The target was large ribosomal subunit protein bL27.

Target sequence: MAHKKGQGASRNGRDSESKRLGLKVGAGQRVSTGSILVRQRGTKWHPAVNVGRGKDDTLFALVDGIVVMKKTDRTYVSVIPQA

Starting nanobody, numbered sequentially rather than by an antibody scheme: QVQLQESGGGLVQAGGSLRLSCAASGSVTSNMIFDWDRQAPGKQRELVATISYSGYTYYADSVKGRFTISRDNAKNTVYLQMNSLKPEDTAVYYCNARTYLNQGTEEEYWGQGTQVTVSS

The predicted pose of the binder on its target:
Amino acid sequence: MAHKKGQGASRNGRDSESKRLGLKVGAGQRVSTGSILVRQRGTKWHPAVNVGRGKDDTLFALVDGIVVMKKTDRTYVSVIPQA
Amino acid sequence: QVQLQESGGGLVQAGGSLRLSCAASGSVTSNMIFDWDRQAPGKQRELVATISYSGYTYYADSVKGRFTISRDNAKNTVYLQMNSLKPEDTAVYYCNARTYLNQGTEEEYWGQGTQVTVSS
Repeated sequence: MAHKKGQGASRNGRDSESKRLGLKVGAGQRVSTGSILVRQRGTKWHPAVNVGRGKDDTLFALVDGIVVMKKTDRTYVSVIPQA
Repeated sequence: QVQLQESGGGLVQAGGSLRLSCAASGSVTSNMIFDWDRQAPGKQRELVATISYSGYTYYADSVKGRFTISRDNAKNTVYLQMNSLKPEDTAVYYCNARTYLNQGTEEEYWGQGTQVTVSS
């Protein structure tokens, strides 16, 4: 069970990084170049059109546009410029 | 109301090529995003390639460098040029059109699919 004795430093570090993971945007949301779309460990979310993948598997927008998602055997995130 | 009709599938030897077409008719807009998906027997449907209305593309890693998606807006037709085909590419290929509207709402249309069979 919880052998961690509530020492603040350990919890603070883990809690901060844990709370930052996940999808940061929704379908239909407008984003700008460089916006973080997903923070993840591994590739639960997959980059598609106009989405880059960083060294830590973070997904980010390569252009200004609208977030579009498609789910098949995995979930793809794209950014599509609007006219 | 949009209808999608795929064509160009068939039987081909490994290493061969095919060109799939997806003809869109009805109330087609230039804002539609087109995908090619595929589904092999006993597998989940997977995304193969995407093209936006302005020409931005995406390719699955398994087809990158071998397949090319393109569109001809005058004909409302999207193409998938498939080169260096492998038996693993055997599947029913589906055309999908989506319009992404305000707040994530979208209209979505599917073709009936076209069979591609690659023999070794």

All structures and binding outcomes described here were predicted by a model, not measured.

Round 1 tested Y58D in the binder's CDR2, where the tyrosine had rested against target A48, V49 and Y76. The modelled interface deteriorated sharply, and the variant could not be placed reliably. A short, charged side chain was probably a poor replacement for a ring on this largely nonpolar patch.

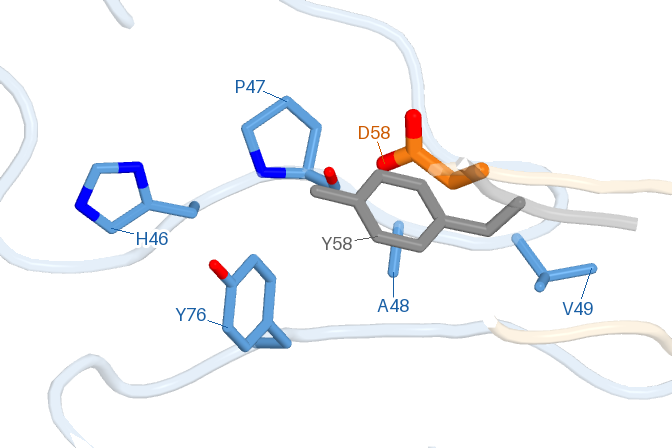
Y58D near target H46, P47, A48, V49 and Y76, with the old side chain gray, the new one orange and target residues blue. The close-ups each come from a single predicted structure, whose polar contacts are dashed; the text follows the consensus of the predictions, so the two can differ.

In round 2, D35H replaced a CDR1 aspartate that lay against target K70 and formed a salt bridge with it. A large deterioration of the modelled interface followed. No dependable binding mode emerged, plausibly because a mostly neutral histidine could not balance the lysine's charge.

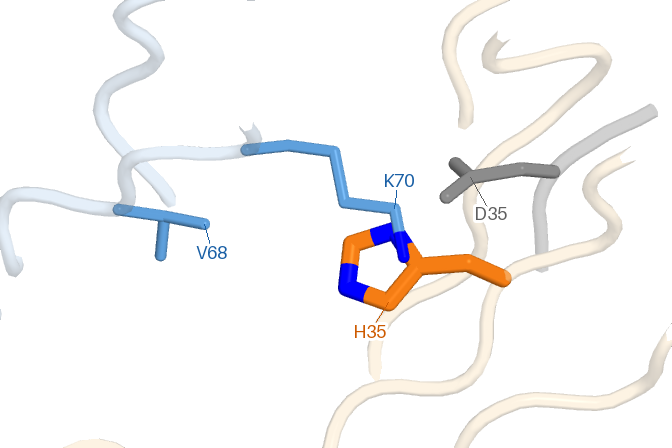
D35H beside target V68 and K70.

Round 3 tried Y56Q at a CDR2 tyrosine touching target V49, N50 and P81. The modelled interface held about level, and the parent sequence was kept. Glutamine only grazed V49 and N50, suggesting that the ring's packing was dispensable in this background.

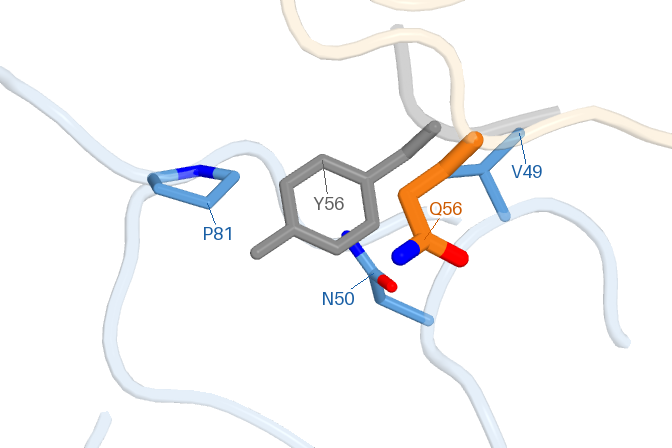
Y56Q with target V49, N50 and P81.

Round 4 changed the same tyrosine through Y56L, and the modelled interface deteriorated. Leucine retained target V49 and P81 but missed N50. That loss may have mattered, although the contacts did not fully explain why the loosely engaged glutamine had fared better.

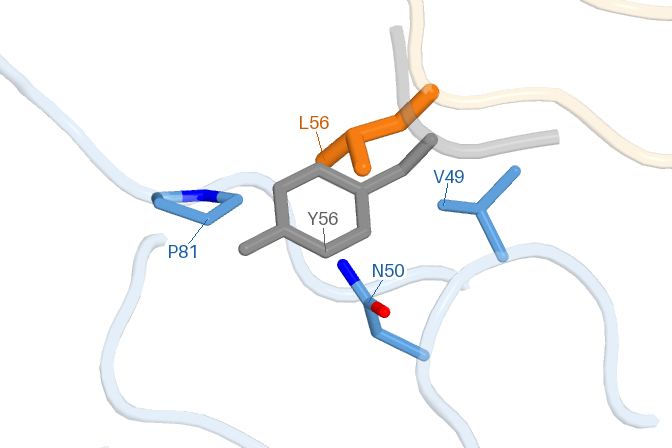
Y56L near target V49, N50 and P81.

Y56F, in round 5, removed only that tyrosine's hydroxyl. The modelled interface was essentially unchanged, and the substitution was not adopted. Phenylalanine still met target V49, N50 and P81, so the hydroxyl seemed to contribute little in this sequence.

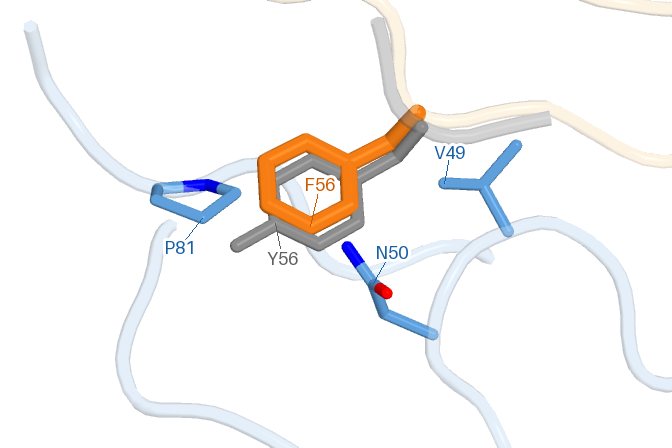
Y56F alongside target V49, N50 and P81.

Round 6 introduced S52D at a CDR2 serine that sat against target I80. The modelled interface improved, and this variant became the parent sequence. The aspartate hydrogen-bonded to target N50 and contacted P81. Its short carboxylate side chain probably made a well-placed acceptor for the asparagine amide.

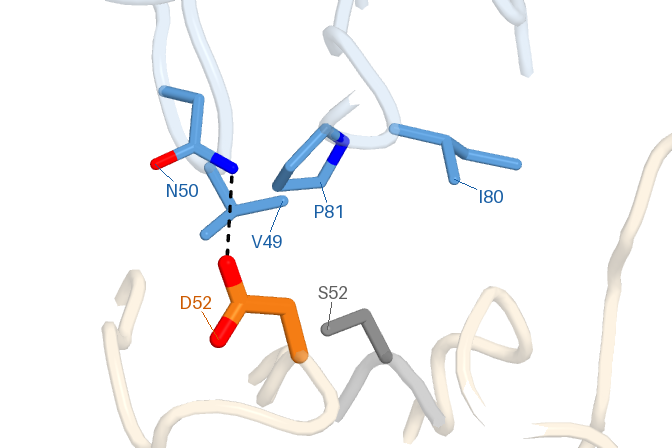
S52D among target V49, N50, I80 and P81.

In round 7, Y58T replaced the binder ring that still covered target A48, V49 and Y76. The modelled interface deteriorated severely, leaving no trustworthy placement. Threonine is uncharged, so lost bulk now looked a likelier common cause at this position than added charge.

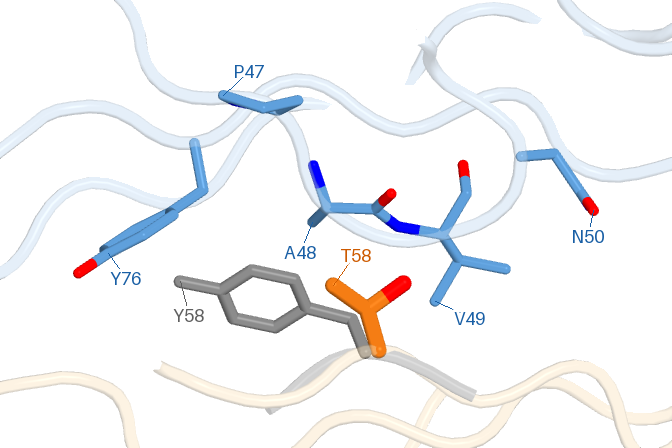
Y58T near target P47, A48, V49, N50 and Y76.

Round 8 repeated Y56F with S52D present, where binder Y56 only brushed target V49 and N50. This time the modelled interface deteriorated greatly. Phenylalanine contacted target N50 and P81, while binder D52 traded its N50 hydrogen bond and P81 contact for packing against target I80. Binder Y100 also lost target I66. The hydroxyl may have helped maintain the arrangement D52 needed, which would explain why it had been expendable earlier.

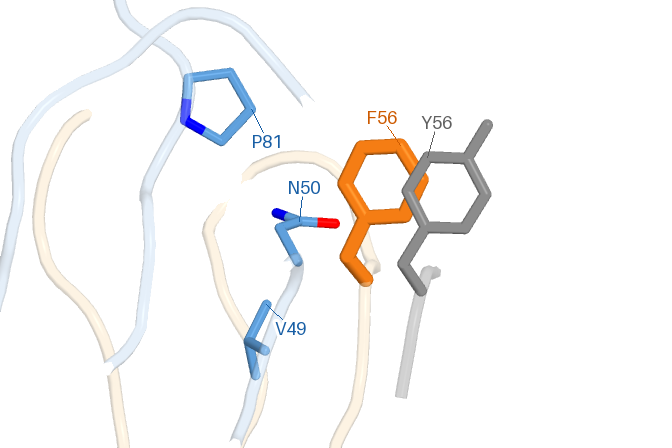
Y56F with target V49, N50 and P81.

Round 9 applied D35Q to the binder aspartate paired with target K70. The modelled interface deteriorated steeply, and no reliable complex was predicted. Glutamine, like histidine, can form hydrogen bonds, so the two results pointed to a need for the negative charge.

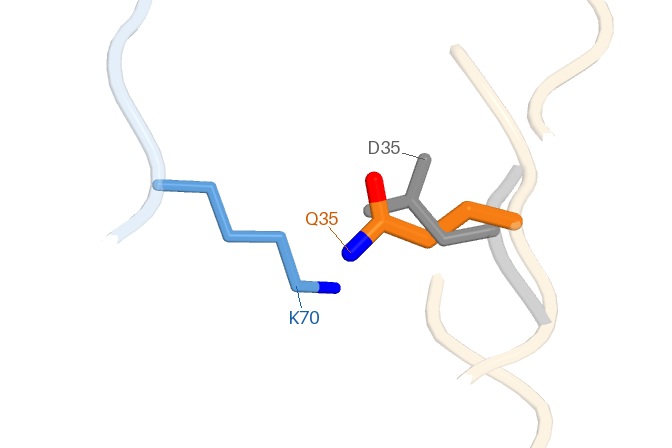
D35Q near target K70, with the variant laid onto the earlier design's pose.

Round 10 tested Y58L at the binder's contact with target A48, V49 and Y76. The result was a marked deterioration of the modelled interface. Leucine reached only A48. Binder I33, D52 and Y56 picked up contact with V49, while D52 lost target P81. Hydrophobicity apparently could not replace the ring's breadth.

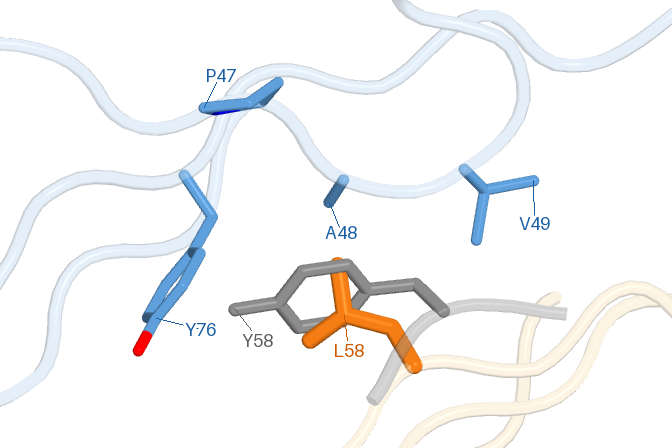
Y58L beside target P47, A48, V49 and Y76.

In round 11, Y56W enlarged the binder ring that skimmed target V49 and N50. The modelled interface deteriorated badly, with no credible docking arrangement. The indole may have been too bulky or, like phenylalanine, lacked a hydroxyl that mattered alongside binder D52.

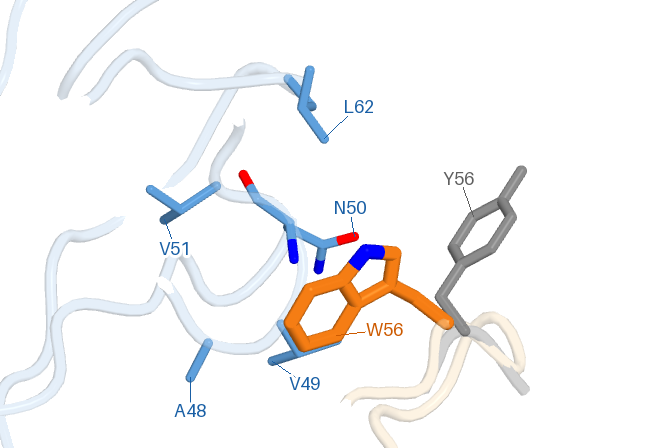
Y56W laid onto the earlier design's pose, near target A48, V49, N50, V51 and L62.

Round 12 tried D52Q at the binder aspartate that hydrogen-bonded to target N50 and touched P81. The modelled interface deteriorated substantially. Glutamine kept a hydrogen bond to N50 but lay against target V49 and I80, and binder Y100 gained a hydrogen bond to the target M69 backbone. Bonding to N50 therefore seemed insufficient without aspartate's charge or shorter reach.

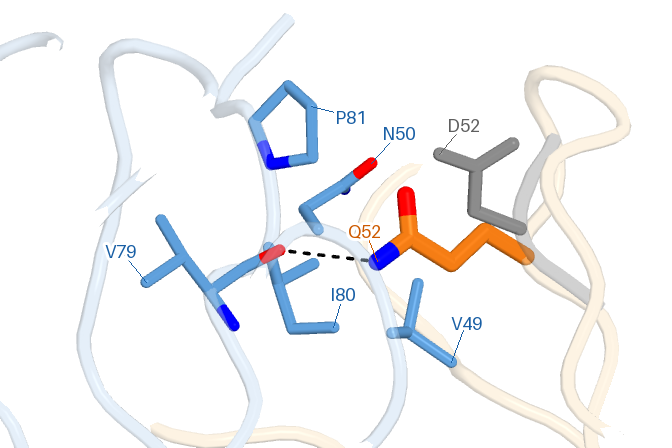
D52Q among target V49, N50, V79, I80 and P81.

Y58V, in round 13, put a small branched residue where the binder tyrosine spanned target A48, V49 and Y76. Again the modelled interface deteriorated sharply. Valine kept A48 and V49 but not Y76, while binder Y56 settled against V49 and binder D52 lost target P81. As with leucine, the missing aromatic contact with Y76 was a likely cost.

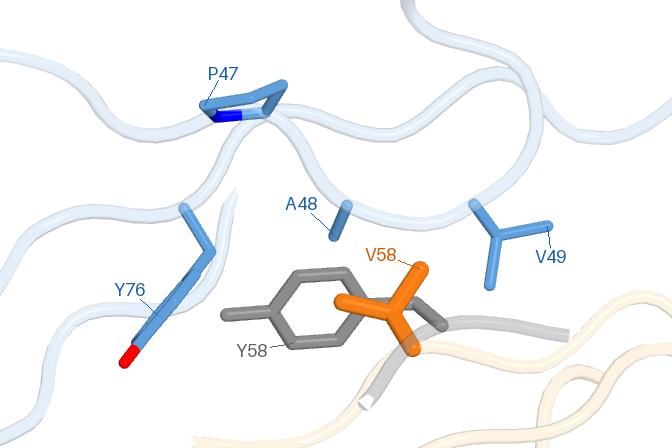
Y58V with target P47, A48, V49 and Y76.

Round 14 revisited Y58D on that same target patch, now with S52D in the parent sequence. The deterioration of the modelled interface was again severe, and the binder's position remained uncertain. The gain at position 52 evidently could not make up for losing the ring.

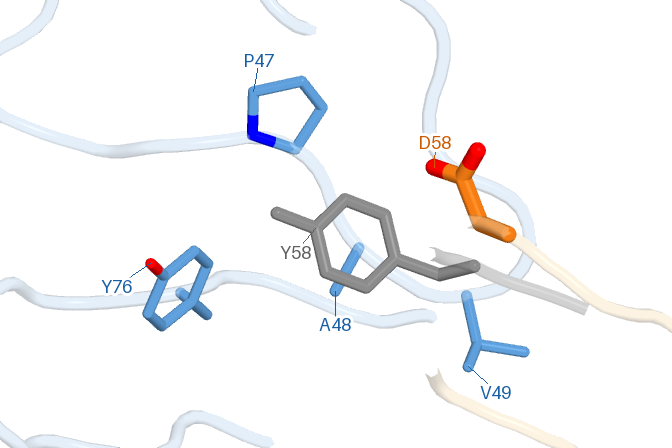
Y58D beside target P47, A48, V49 and Y76.

Round 15 introduced S54L at a CDR2 serine with no consistent target contact. The modelled interface improved, and S54L joined S52D in the parent sequence. Leucine rested on target P81, while neighbouring binder Y53 gained packing against target I80 and P81 and a hydrogen bond to the P81 backbone. Covering the nonpolar proline ring probably helped seat this part of the loop.

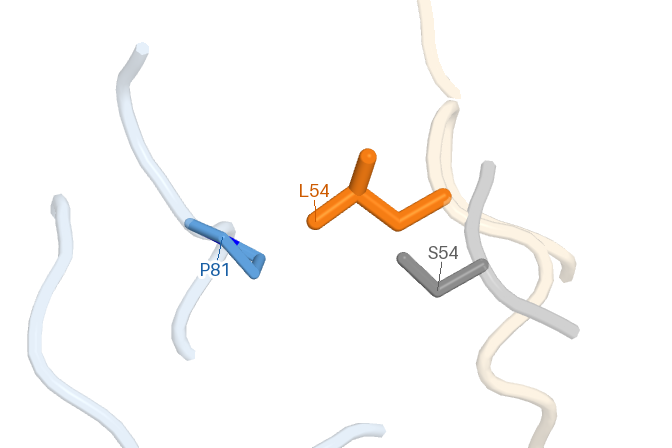
S54L next to target P81.

In round 16, R98W replaced a CDR3 arginine that touched target K70 despite their shared positive charge. The modelled interface deteriorated. Tryptophan lay against target V68 and I80 instead. Binder D35 and L47 lost their packing with K70, and binder Y53 lost a hydrogen bond to the target A83 backbone. These losses seemingly outweighed any relief of charge repulsion.

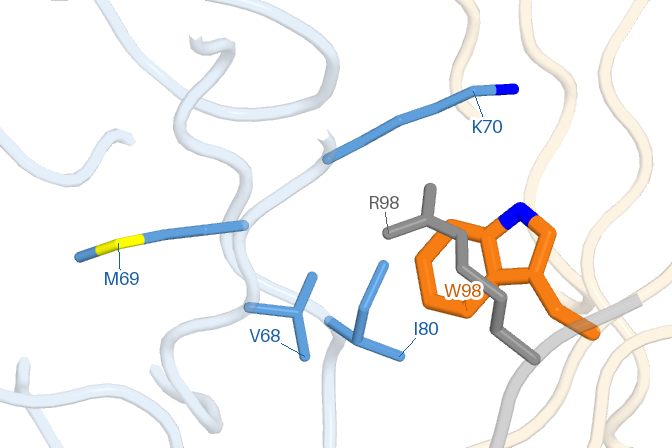
R98W among target V68, M69, K70 and I80.

Round 17 tested N96Y at a CDR3 asparagine hydrogen-bonded to target K70. A large deterioration of the modelled interface resulted. Tyrosine touched the lysine without that bond, binder L47 lost contact with it, and binder R98's charge no longer lay near it. The bulky ring probably disrupted the polar pocket around K70.

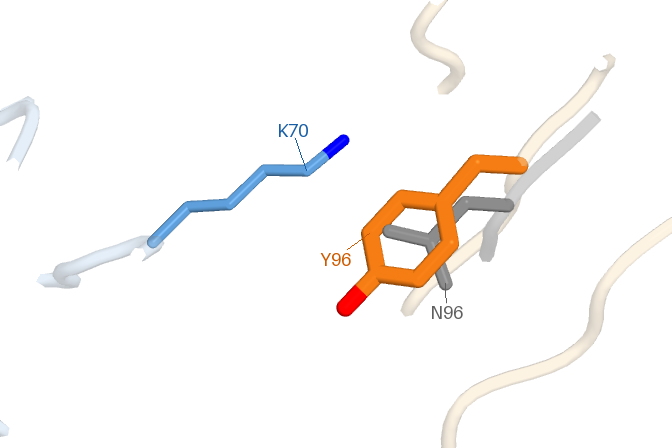
N96Y beside target K70.

Round 18 applied E106Y to a CDR3 glutamate that made only glancing contact with target M69. The modelled interface improved, and the substitution was kept. Tyrosine packed against target V68, and binder Y100 gained a hydrogen bond to the target G28 backbone. Binder Y53 lost its bond to the target A83 backbone, and binder Y56 its contact with target P81. An aromatic ring likely suited the nonpolar valine well enough to help offset those losses.

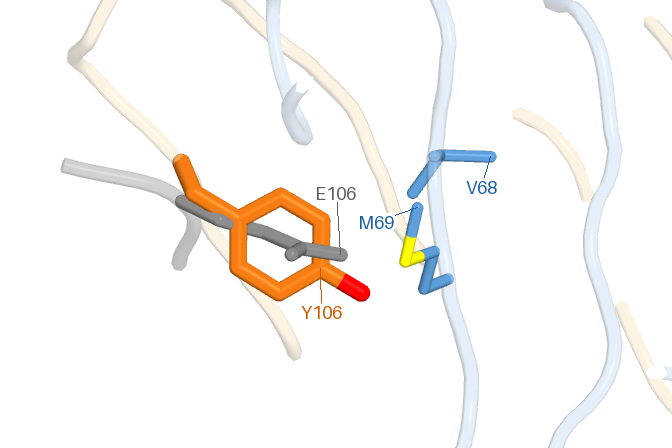
E106Y near target V68 and M69.

The best design overall carried S52D/S54L/E106Y. Its modelled interface was greatly improved over the start and was predicted with confidence.

Final sequence: QVQLQESGGGLVQAGGSLRLSCAASGSVTSNMIFDWDRQAPGKQRELVATIDYLGYTYYADSVKGRFTISRDNAKNTVYLQMNSLKPEDTAVYYCNARTYLNQGTYEEYWGQGTQVTVSS

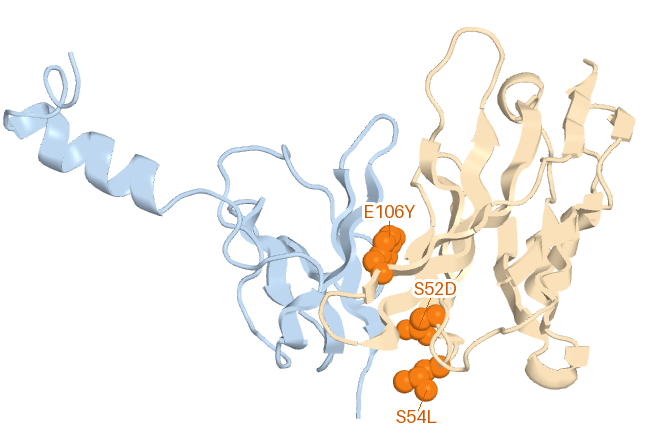
The whole final complex, with the target pale blue, the binder pale orange and the side chains of S52D/S54L/E106Y as orange spheres.

Taken together, the predictions favored an acidic, polar pocket for target K70, with salt bridges from binder D35 and D37 and a hydrogen bond from the compact N96. They also favored a broad aromatic side chain at binder position 58, where none of the replacements for tyrosine was seen to span target A48, V49 and Y76. Around these anchors, the preferred binder residues were a short acid at 52 for target N50, a hydrophobic leucine at 54 for target P81, and an aromatic tyrosine at 106 for target V68. Binder D37, R45, L47 and Y100 also contacted the target but were never varied.

The predictions disfavored neutralizing binder D35, shrinking Y58, exchanging D52 for a longer amide, and putting bulky rings at 96 or 98. Once D52 was present, they also favored leaving Y56 intact, even though its own contacts were light.